Client: What is the starting design, and how does it sit on the target?

The target, an SMI1/KNR4 family protein from Capnocytophaga sputigena (possibly a single domain): MNYLKKLQQSDEFEYCEGATAEEIQIVETSLGVLLPKAYVKFLNECGSCNFGDTYINGVYKEDGTLSYPVVELTKQLREELNVPDDFLVLNYEINEYLILYKVSKNRYSQRFKSI

The starting nanobody: QVQLQESGGGLVQAGGSLRLSCAASGSTGKINAMGWYRQAPGKQRELVAAISSSGITDYANSVKGRFTISRDNAANTVYLQMNSLKPEDTAVYYCNVLIRDSSGDGDFYWGQGTQVTVSS

Here is the predicted structure of the unmutated complex.
């Protein structure tokens, strides 16, 4: 079942311009992680989104401006809340919730870090 | 099997410049993204700069305006031009590359690192 297509038809679902393969490469390289295929599809088709009041951060494009909220938020919370390197932070609402997404680190990267 | 070779590190006075290079060899195929990370003693490895296959870049805020990443796709080589160096830039610098196969499976590959030391 294609849940993304169903969501895109809902009045409560809002999304922005999708990310290119090159922009997705930047997300992966900036965070040092391999993104799950479902999240890559989300980035490609939606960029970032909200459903009602719940935001899912990704890549954001508006009026020629490009930003990477998922990269910015993940880096911030790795530093401030010690979020492990094998998670993305998809949203953070103080006193409400933290949405984490487990991702893969490159196995060679972990070996070099341990040595 | 992929091998990365960094070069260009060394000792330099504050305000000086260095140019790092990293050449990828072996079974690389088409390299997607390339980047530079650094790690100072007692700190976590952090992104310095990343560059996509088409030349889209991202920089750490601490190096914006001073460092420039570039790549030569024909040579499978990534560069980091480091200007206006500060003592806080002292670290081991690592290049990395992201390589994906035809099925979309990917891996990051890392170099051994090159020391950059900036004295005041």
């Amino acid at each position: 079942m294609n849940y993304l297509k169903k969501l895109q038809q809902s009045d409560e679902f809002e999304y922005c311009e999708g990310a290119t393969a090159e922009e997705i490469q930047i997300v992966e390289t900036s965070l040092g992680v391999l993104l799950p295929k479902a999240y890559v599809k989300f980035l490609n088709e939606c960029g970032s989104c909200n459903f009602g009041d719940t935001y899912i951060n990704g890549v954001y494009k508006e009026d020629g401006t490009l930003s990477y909220p998922v990269v910015e938020l993940t880096k911030q919370l790795r530093e401030e809340l010690n979020v492990p390197d094998d998670f993305l932070v998809l949203n953070y609402e103080i006193n409400e919730y933290l949405i984490l997404y487990k991702v893969s680190k490159n196995r060679y990267s972990q070996r070099f870090k341990s040595i | 099997q992929v091998q990365l070779q960094e070069s260009g590190g060394g000792l330099v006075q504050a305000g000086g410049s260095l140019r790092l290079s990293c050449a990828a060899s072996g079974s690389t195929g088409k390299i997607n993204a390339m980047g530079w990370y650094r790690q100072a003693p007692g700190k976590q490895r952090e992104l310095v700069a990343a560059i996509s296959s088409s030349g889209i870049t991202d920089y750490a805020n601490s190096v914006k305006g001073r460092f420039t990443i570039s790549r030569d796709n024909a040579a499978n080589t990534v560069y980091l031009q480091m200007n206006s160096l500060k003592p806080e830039d002292t670290a081991v610098y690592y290049c990395n590359v992201l390589i994906r196969d035809s099925s979309g499976d990917g891996d990051f590959y890392w170099g051994q690192g090159t020391q950059v030391t900036v004295s005041s």

Consultant: All structures and binding effects here come from computation rather than experiment. Numbering is sequential along each chain, not by an antibody scheme.

The nanobody covers the target's helix from Glu22 to Leu31 and the loop after it. CDR1 lies on Gln25 and Thr29, and CDR2 on Glu22, Ile26 and Ser30. The framework's Tyr37 hydrogen-bonds to the target backbone at Thr29 and Gly32, while Phe108 of CDR3 spans helix and loop. This is our baseline until a mutant improves on it.

Client: What do L98F and D107T do in CDR3?

Consultant: Computed binding goes down sharply. Leu98 rested on the target's Glu28, and Asp107 hydrogen-bonded to its Asn106. The mutant cannot be placed reliably, so added bulk and a lost polar contact are both only suspects.

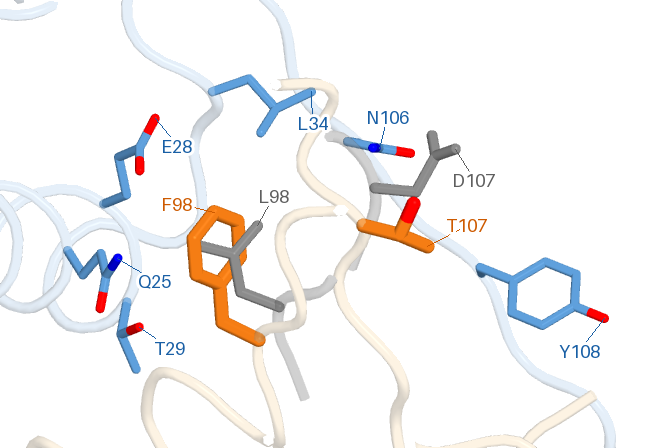
L98F and D107T near the target's Glu28 and Asn106, with old side chains gray, new ones orange and target residues blue. Dashes in these pictures mark polar contacts in a single prediction; the description keeps to bonds found in a majority of the models.

Client: And I51Y in CDR2?

Consultant: It is predicted to be very harmful. Ile51 only grazed the target's Ile26, yet the mutant has no dependable pose. This position usually faces the nanobody's core, so tyrosine may distort the loop.

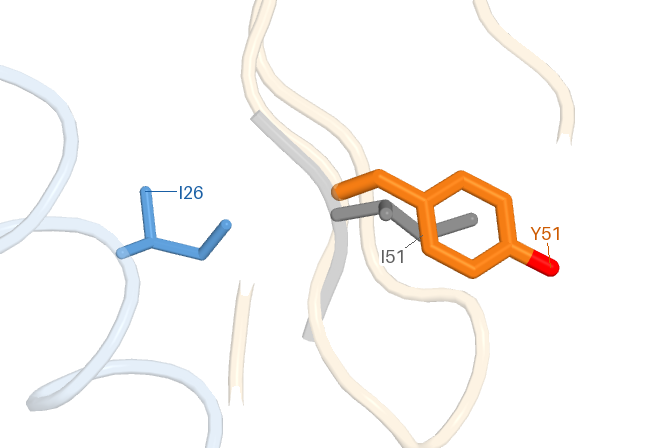
I51Y beside the target's Ile26.

Client: What about N32S with R100G?

Consultant: The pair is predicted to be harmless, with no real gain, so the baseline stays. In CDR1, Ser32 lies against the target's Gln25 as asparagine did. In CDR3, glycine gives up Arg100's salt bridge to the target's Glu28, suggesting that bridge is dispensable, though other contacts shift too.

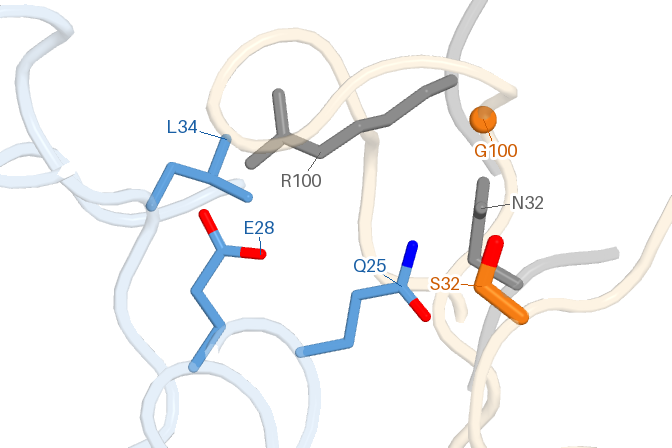
N32S and R100G with the target's Gln25, Glu28 and Leu34.

Client: Suppose we combine S54R and F108Y?

Consultant: That is predicted to weaken binding greatly, leaving no trustworthy pose. Ser54 in CDR2 touched the target's Glu22, and Phe108 covered its Glu28, Thr29 and Gly32 through Leu34. Either larger side chain might crowd its site.

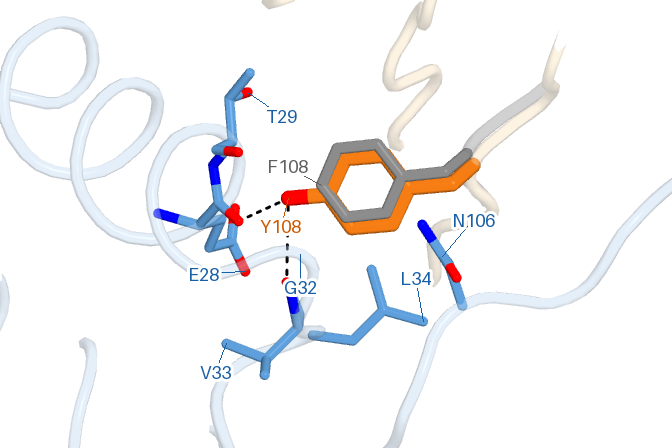
F108Y with the target's Glu28, Thr29 and Gly32 through Leu34.

Client: How does S53H fare in CDR2?

Consultant: It is predicted to improve binding and becomes the baseline. Ser53 made a backbone hydrogen bond to the target's Gln25, whereas histidine just brushes its Glu22. The nanobody's Leu98 now leans on Gln25, and Ser54 loses its packing on Glu22. These contacts don't readily explain the gain.

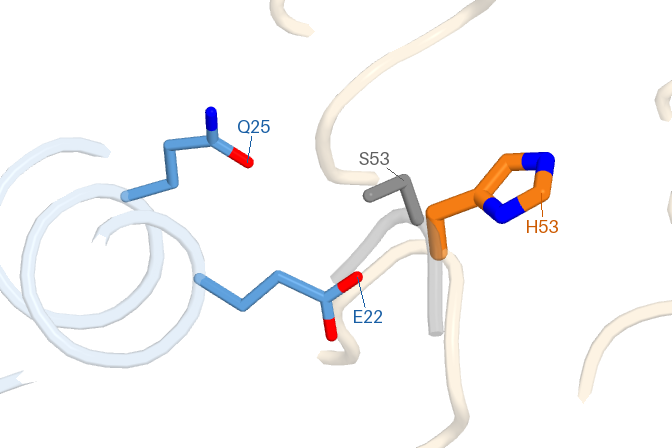
S53H near the target's Glu22 and Gln25.

Client: With His53 in place, what of D105L and F108S?

Consultant: Computed binding goes down steeply, and the placement becomes uncertain. Asp105 in CDR3 hardly reached the target's Arg107, while Phe108 covered the helix end and loop. Serine would leave much of that surface bare, though the leucine could also contribute.

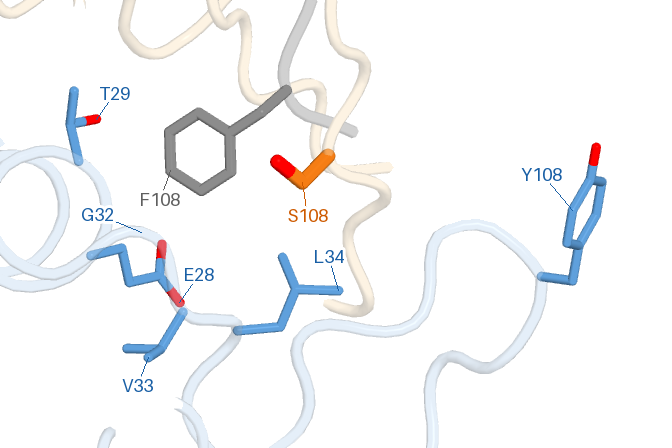
F108S with the target's Glu28, Thr29, Val33 and Leu34.

Client: And S54G with L98P?

Consultant: They are predicted to impair binding severely, with no convincing pose. In this baseline, Ser54 hydrogen-bonds to the target's Glu22 through both backbone and side chain, and Leu98 rests on its Gln25. Glycine removes the hydroxyl, and proline may disrupt the strand entering CDR3.

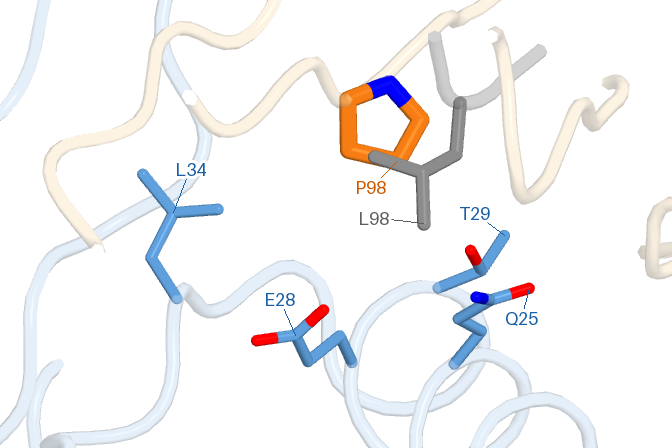
L98P near the target's Gln25, Glu28 and Thr29.

Client: What happens with S54V and Y109Q?

Consultant: A large drop in binding is predicted, and the pose is unresolved. Valine cannot supply Ser54's side-chain hydrogen bond to the target's Glu22. Tyr109 scarcely met the target's Arg111, but might support its own loop, CDR3, so the cause stays open.

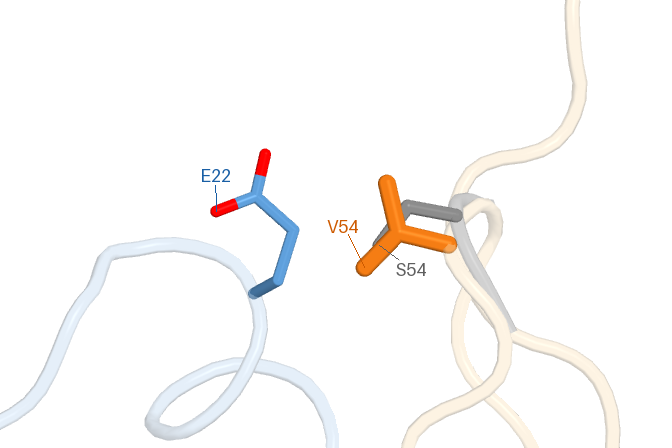
S54V beside the target's Glu22.

Client: How about G35S and F108L?

Consultant: Computed binding goes down. Gly35 in CDR1 skimmed the target's Thr29, and serine now hydrogen-bonds to it. Leu108 keeps the target's Gly32 through Leu34 but loses Glu28, Thr29 and the target's Tyr108. Reduced coverage may outweigh the new bond, or serine may itself fit poorly.

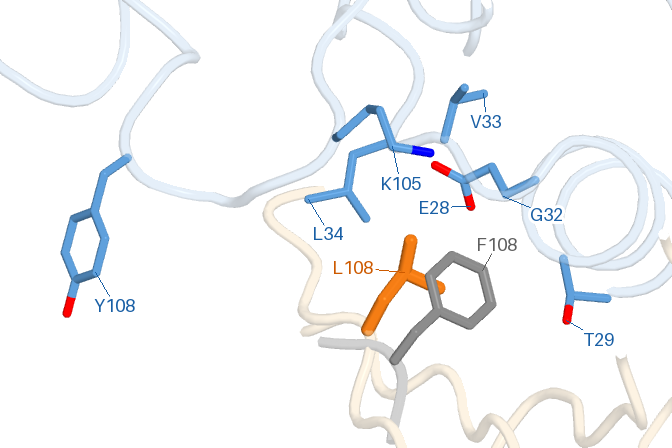
F108L with the target's Glu28, Thr29, Gly32 through Leu34, and Tyr108.

Client: What about I56V with D105W?

Consultant: The combination is predicted to be strongly harmful, with no reliable pose. In this baseline, Ile56 in CDR2 lightly touches the target around Glu22 and Ile26, and Asp105 grazes its Arg107. Such faint contacts don't explain the drop.

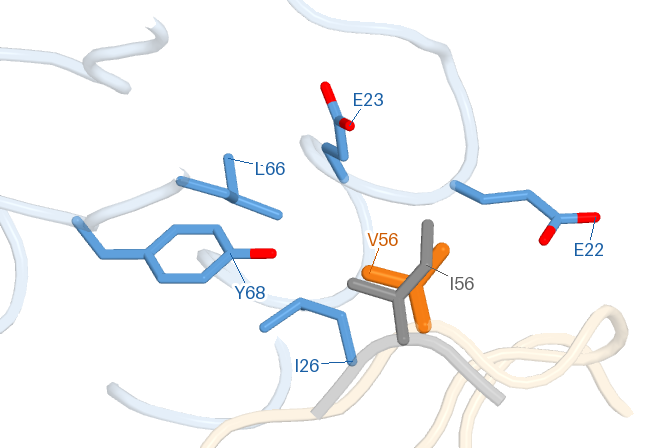
I56V near the target's Glu22, Ile26 and Tyr68.

Client: And F108Y by itself?

Consultant: It is predicted to weaken binding drastically. Phe108 fitted against the target's helix end and loop, and one extra hydroxyl leaves the mutant without a credible pose. I infer there is little room at the ring's tip. This mutation could also account for the earlier result with S54R.

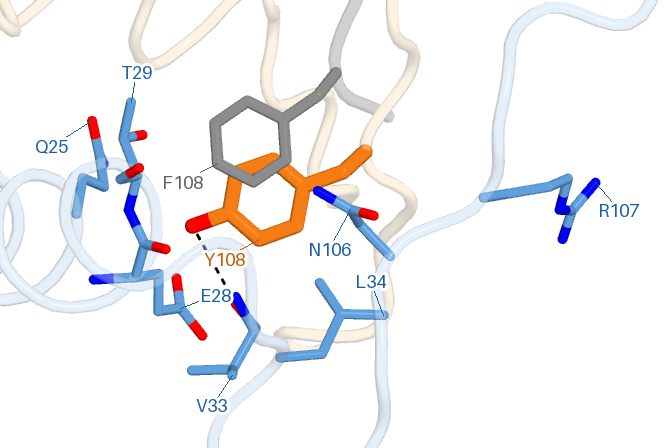
F108Y with the target's Glu28, Thr29, Val33 and Leu34.

Client: What do A33V and F108H do together?

Consultant: They are predicted to strengthen binding, and both join the baseline. Ala33 in CDR1 barely reached the target's Gln25 and Thr29, while valine packs against both. His108 keeps much of phenylalanine's footprint and adds a hydrogen bond to the backbone of the target's Val33. The nanobody's Asn32 and Asp107 also gain hydrogen bonds, though Ser52 loses one. Closer filling and a compact polar ring may both help, but their shares are unknown.

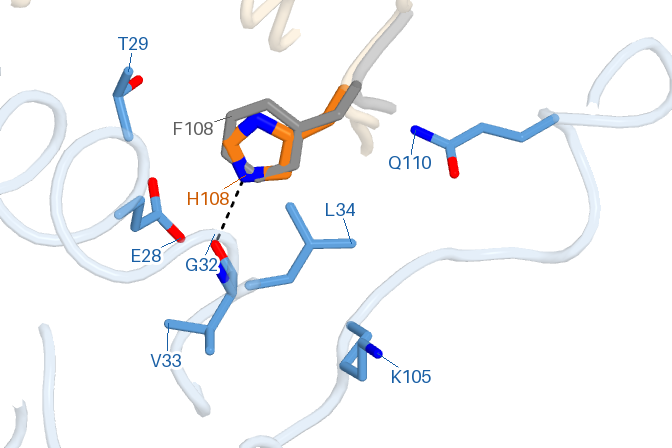
F108H with the target's Glu28, Thr29, Val33 and Leu34.

Client: How do R100Y and D105E fare in CDR3?

Consultant: Computed binding goes up, making this mutant the baseline. Tyr100 trades arginine's salt bridge with the target's Glu28 for a hydrogen bond, and lies against its Gln25. Where Asp105 only grazed the target's Arg107, the longer glutamate packs on it and forms a salt bridge with its Lys37. Either mutation, or both, could supply the gain.

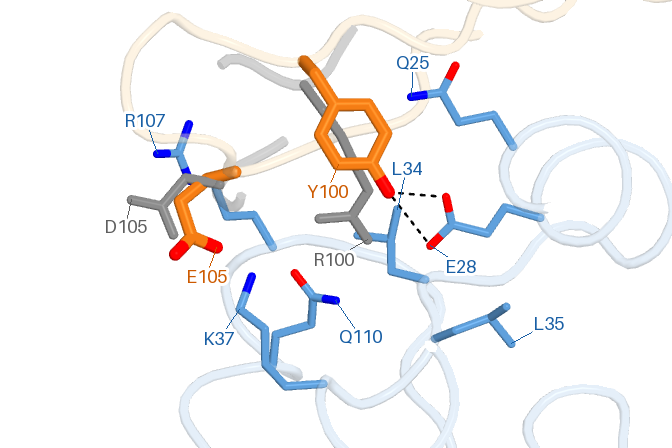
R100Y and D105E with the target's Gln25, Glu28, Lys37 and Arg107.

Client: What about S52N and Y59R in CDR2?

Consultant: They are predicted to impair binding heavily, and no pose is dependable. In this baseline, Ser52 hydrogen-bonds to the target's Glu22 and nestles against Ile26, while Tyr59 hardly meets its Lys75. Asparagine may be too large, or arginine may be repelled by that lysine.

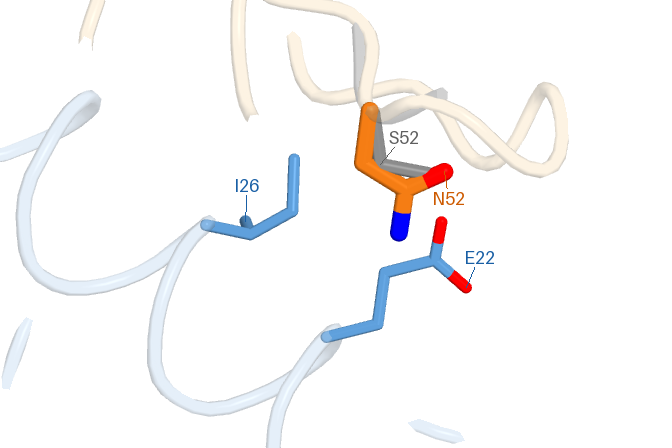
S52N laid onto the baseline's pose, with the target's Glu22 and Ile26.

Client: And S52K alone?

Consultant: Computed binding goes down a long way, with no settled pose. Lysine might seem a good partner for the target's Glu22, but serine sat tightly between that residue and Ile26. A long side chain probably cannot fit.

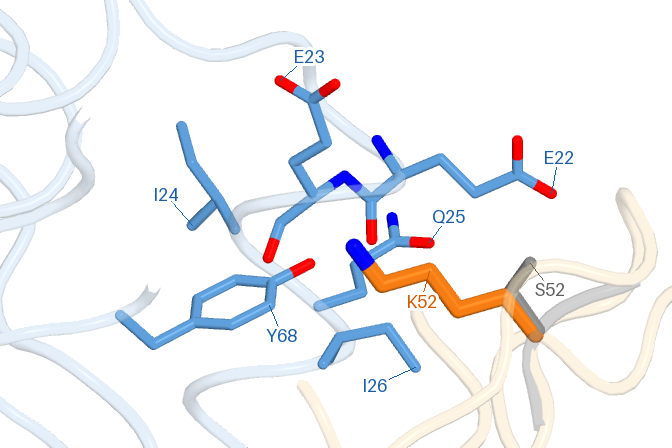
S52K laid onto the baseline's pose, near the target's Glu22 and Ile26.

Client: What does D58G do in CDR2?

Consultant: It is predicted to be harmful. Asp58 hydrogen-bonded to the target's Ser30, and glycine makes no lasting contact. The nanobody's Ile56 also slips off the target's Ile26, so the aspartate may steady this whole edge.

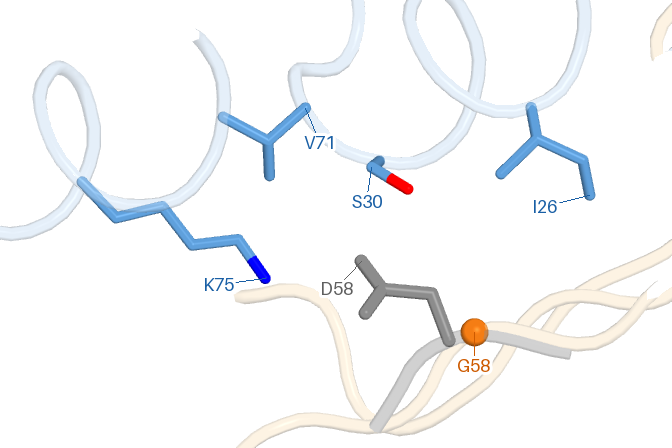
D58G near the target's Ile26 and Ser30.

Client: How about S52T with N96Q?

Consultant: This mutant is predicted to weaken binding. Thr52 keeps serine's contacts with the target's Glu22 and Ile26, and Gln96 in CDR3 grazes its Thr29 as asparagine did. However, the nanobody's Asn32, Ala50 and Ile56 lose contacts, while Asp58 and His108 gain some. Extra bulk at either site may shift the fit.

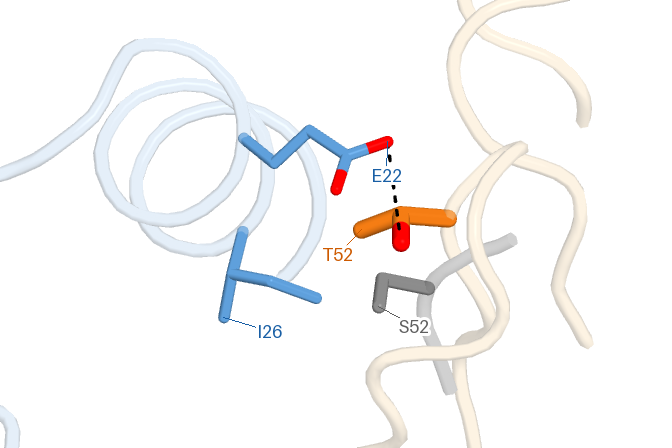
S52T with the target's Glu22 and Ile26.

Client: And I56P with D58L?

Consultant: Computed binding goes down. Ile56 packed on the target's Glu22 and Ile26, which proline only brushes. Leu58 exchanges the hydrogen bond to the target's Ser30 for packing on its Ile26 and Tyr68, apparently too little compensation.

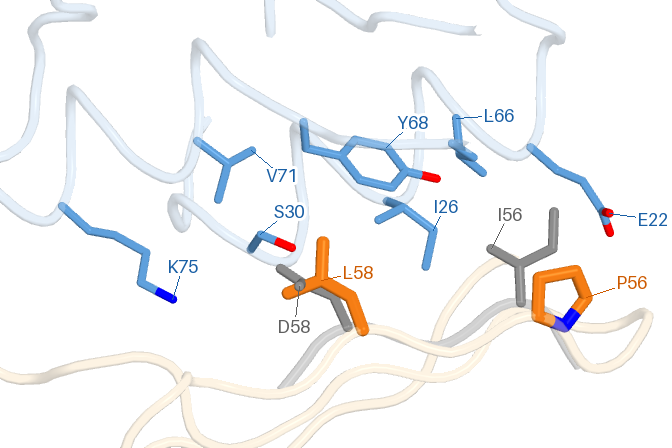
I56P and D58L with the target's Glu22, Ile26, Ser30 and Tyr68.

Client: What of L98E and D107W?

Consultant: They are predicted to be very harmful, and the pose is again in doubt. Leu98 rested on the target's Gln25, and Asp107 hydrogen-bonded to the backbone of its Arg107. Glutamate would bring negative charge near the target's Glu28, while tryptophan replaces a small acid with a bulky ring. Either could be responsible.

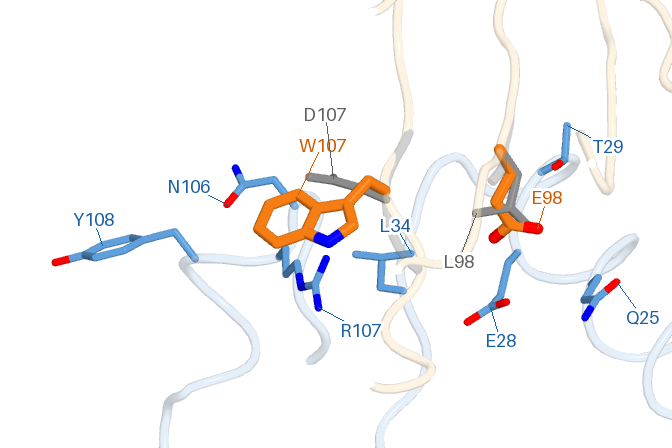
L98E and D107W laid onto the baseline's pose, near the target's Gln25, Glu28 and Arg107.

Client: Which design comes out best overall?

Consultant: The one carrying A33V, S53H, R100Y, D105E and F108H. Its predicted binding is far better than the start's, though the modelled interface is only moderately certain.

Its sequence: QVQLQESGGGLVQAGGSLRLSCAASGSTGKINVMGWYRQAPGKQRELVAAISHSGITDYANSVKGRFTISRDNAANTVYLQMNSLKPEDTAVYYCNVLIYDSSGEGDHYWGQGTQVTVSS

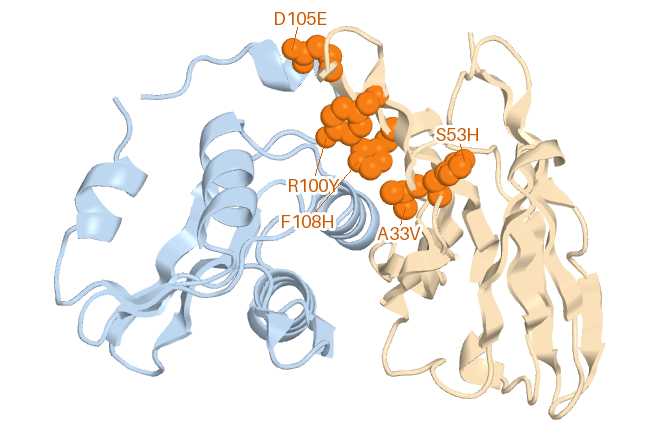
The whole complex, with the target pale blue, the nanobody pale orange and the changed side chains as orange spheres.

Client: So what does this target want from a binder?

Consultant: The predictions favor a close fit along the helix. On the nanobody, that means small hydroxyl side chains at 52 and 54 for the target's Glu22, histidine at 53, Ile56 over the target's Ile26, and Asp58 for its Ser30. Val33, Leu98 and Tyr100 cover the target's Gln25, with the framework's Tyr37 bonding to backbone at the helix end.

Beyond the helix, they favor a compact ring at nanobody position 108, with histidine able to bond to the target's Val33 backbone, and acidic CDR3 residues facing the target's Lys37 and Arg107. Several of these preferences rest on paired mutations and remain tentative. The clearest things to avoid, each predicted to impair binding alone, are tyrosine at 51 or 108, lysine at 52 and glycine at 58.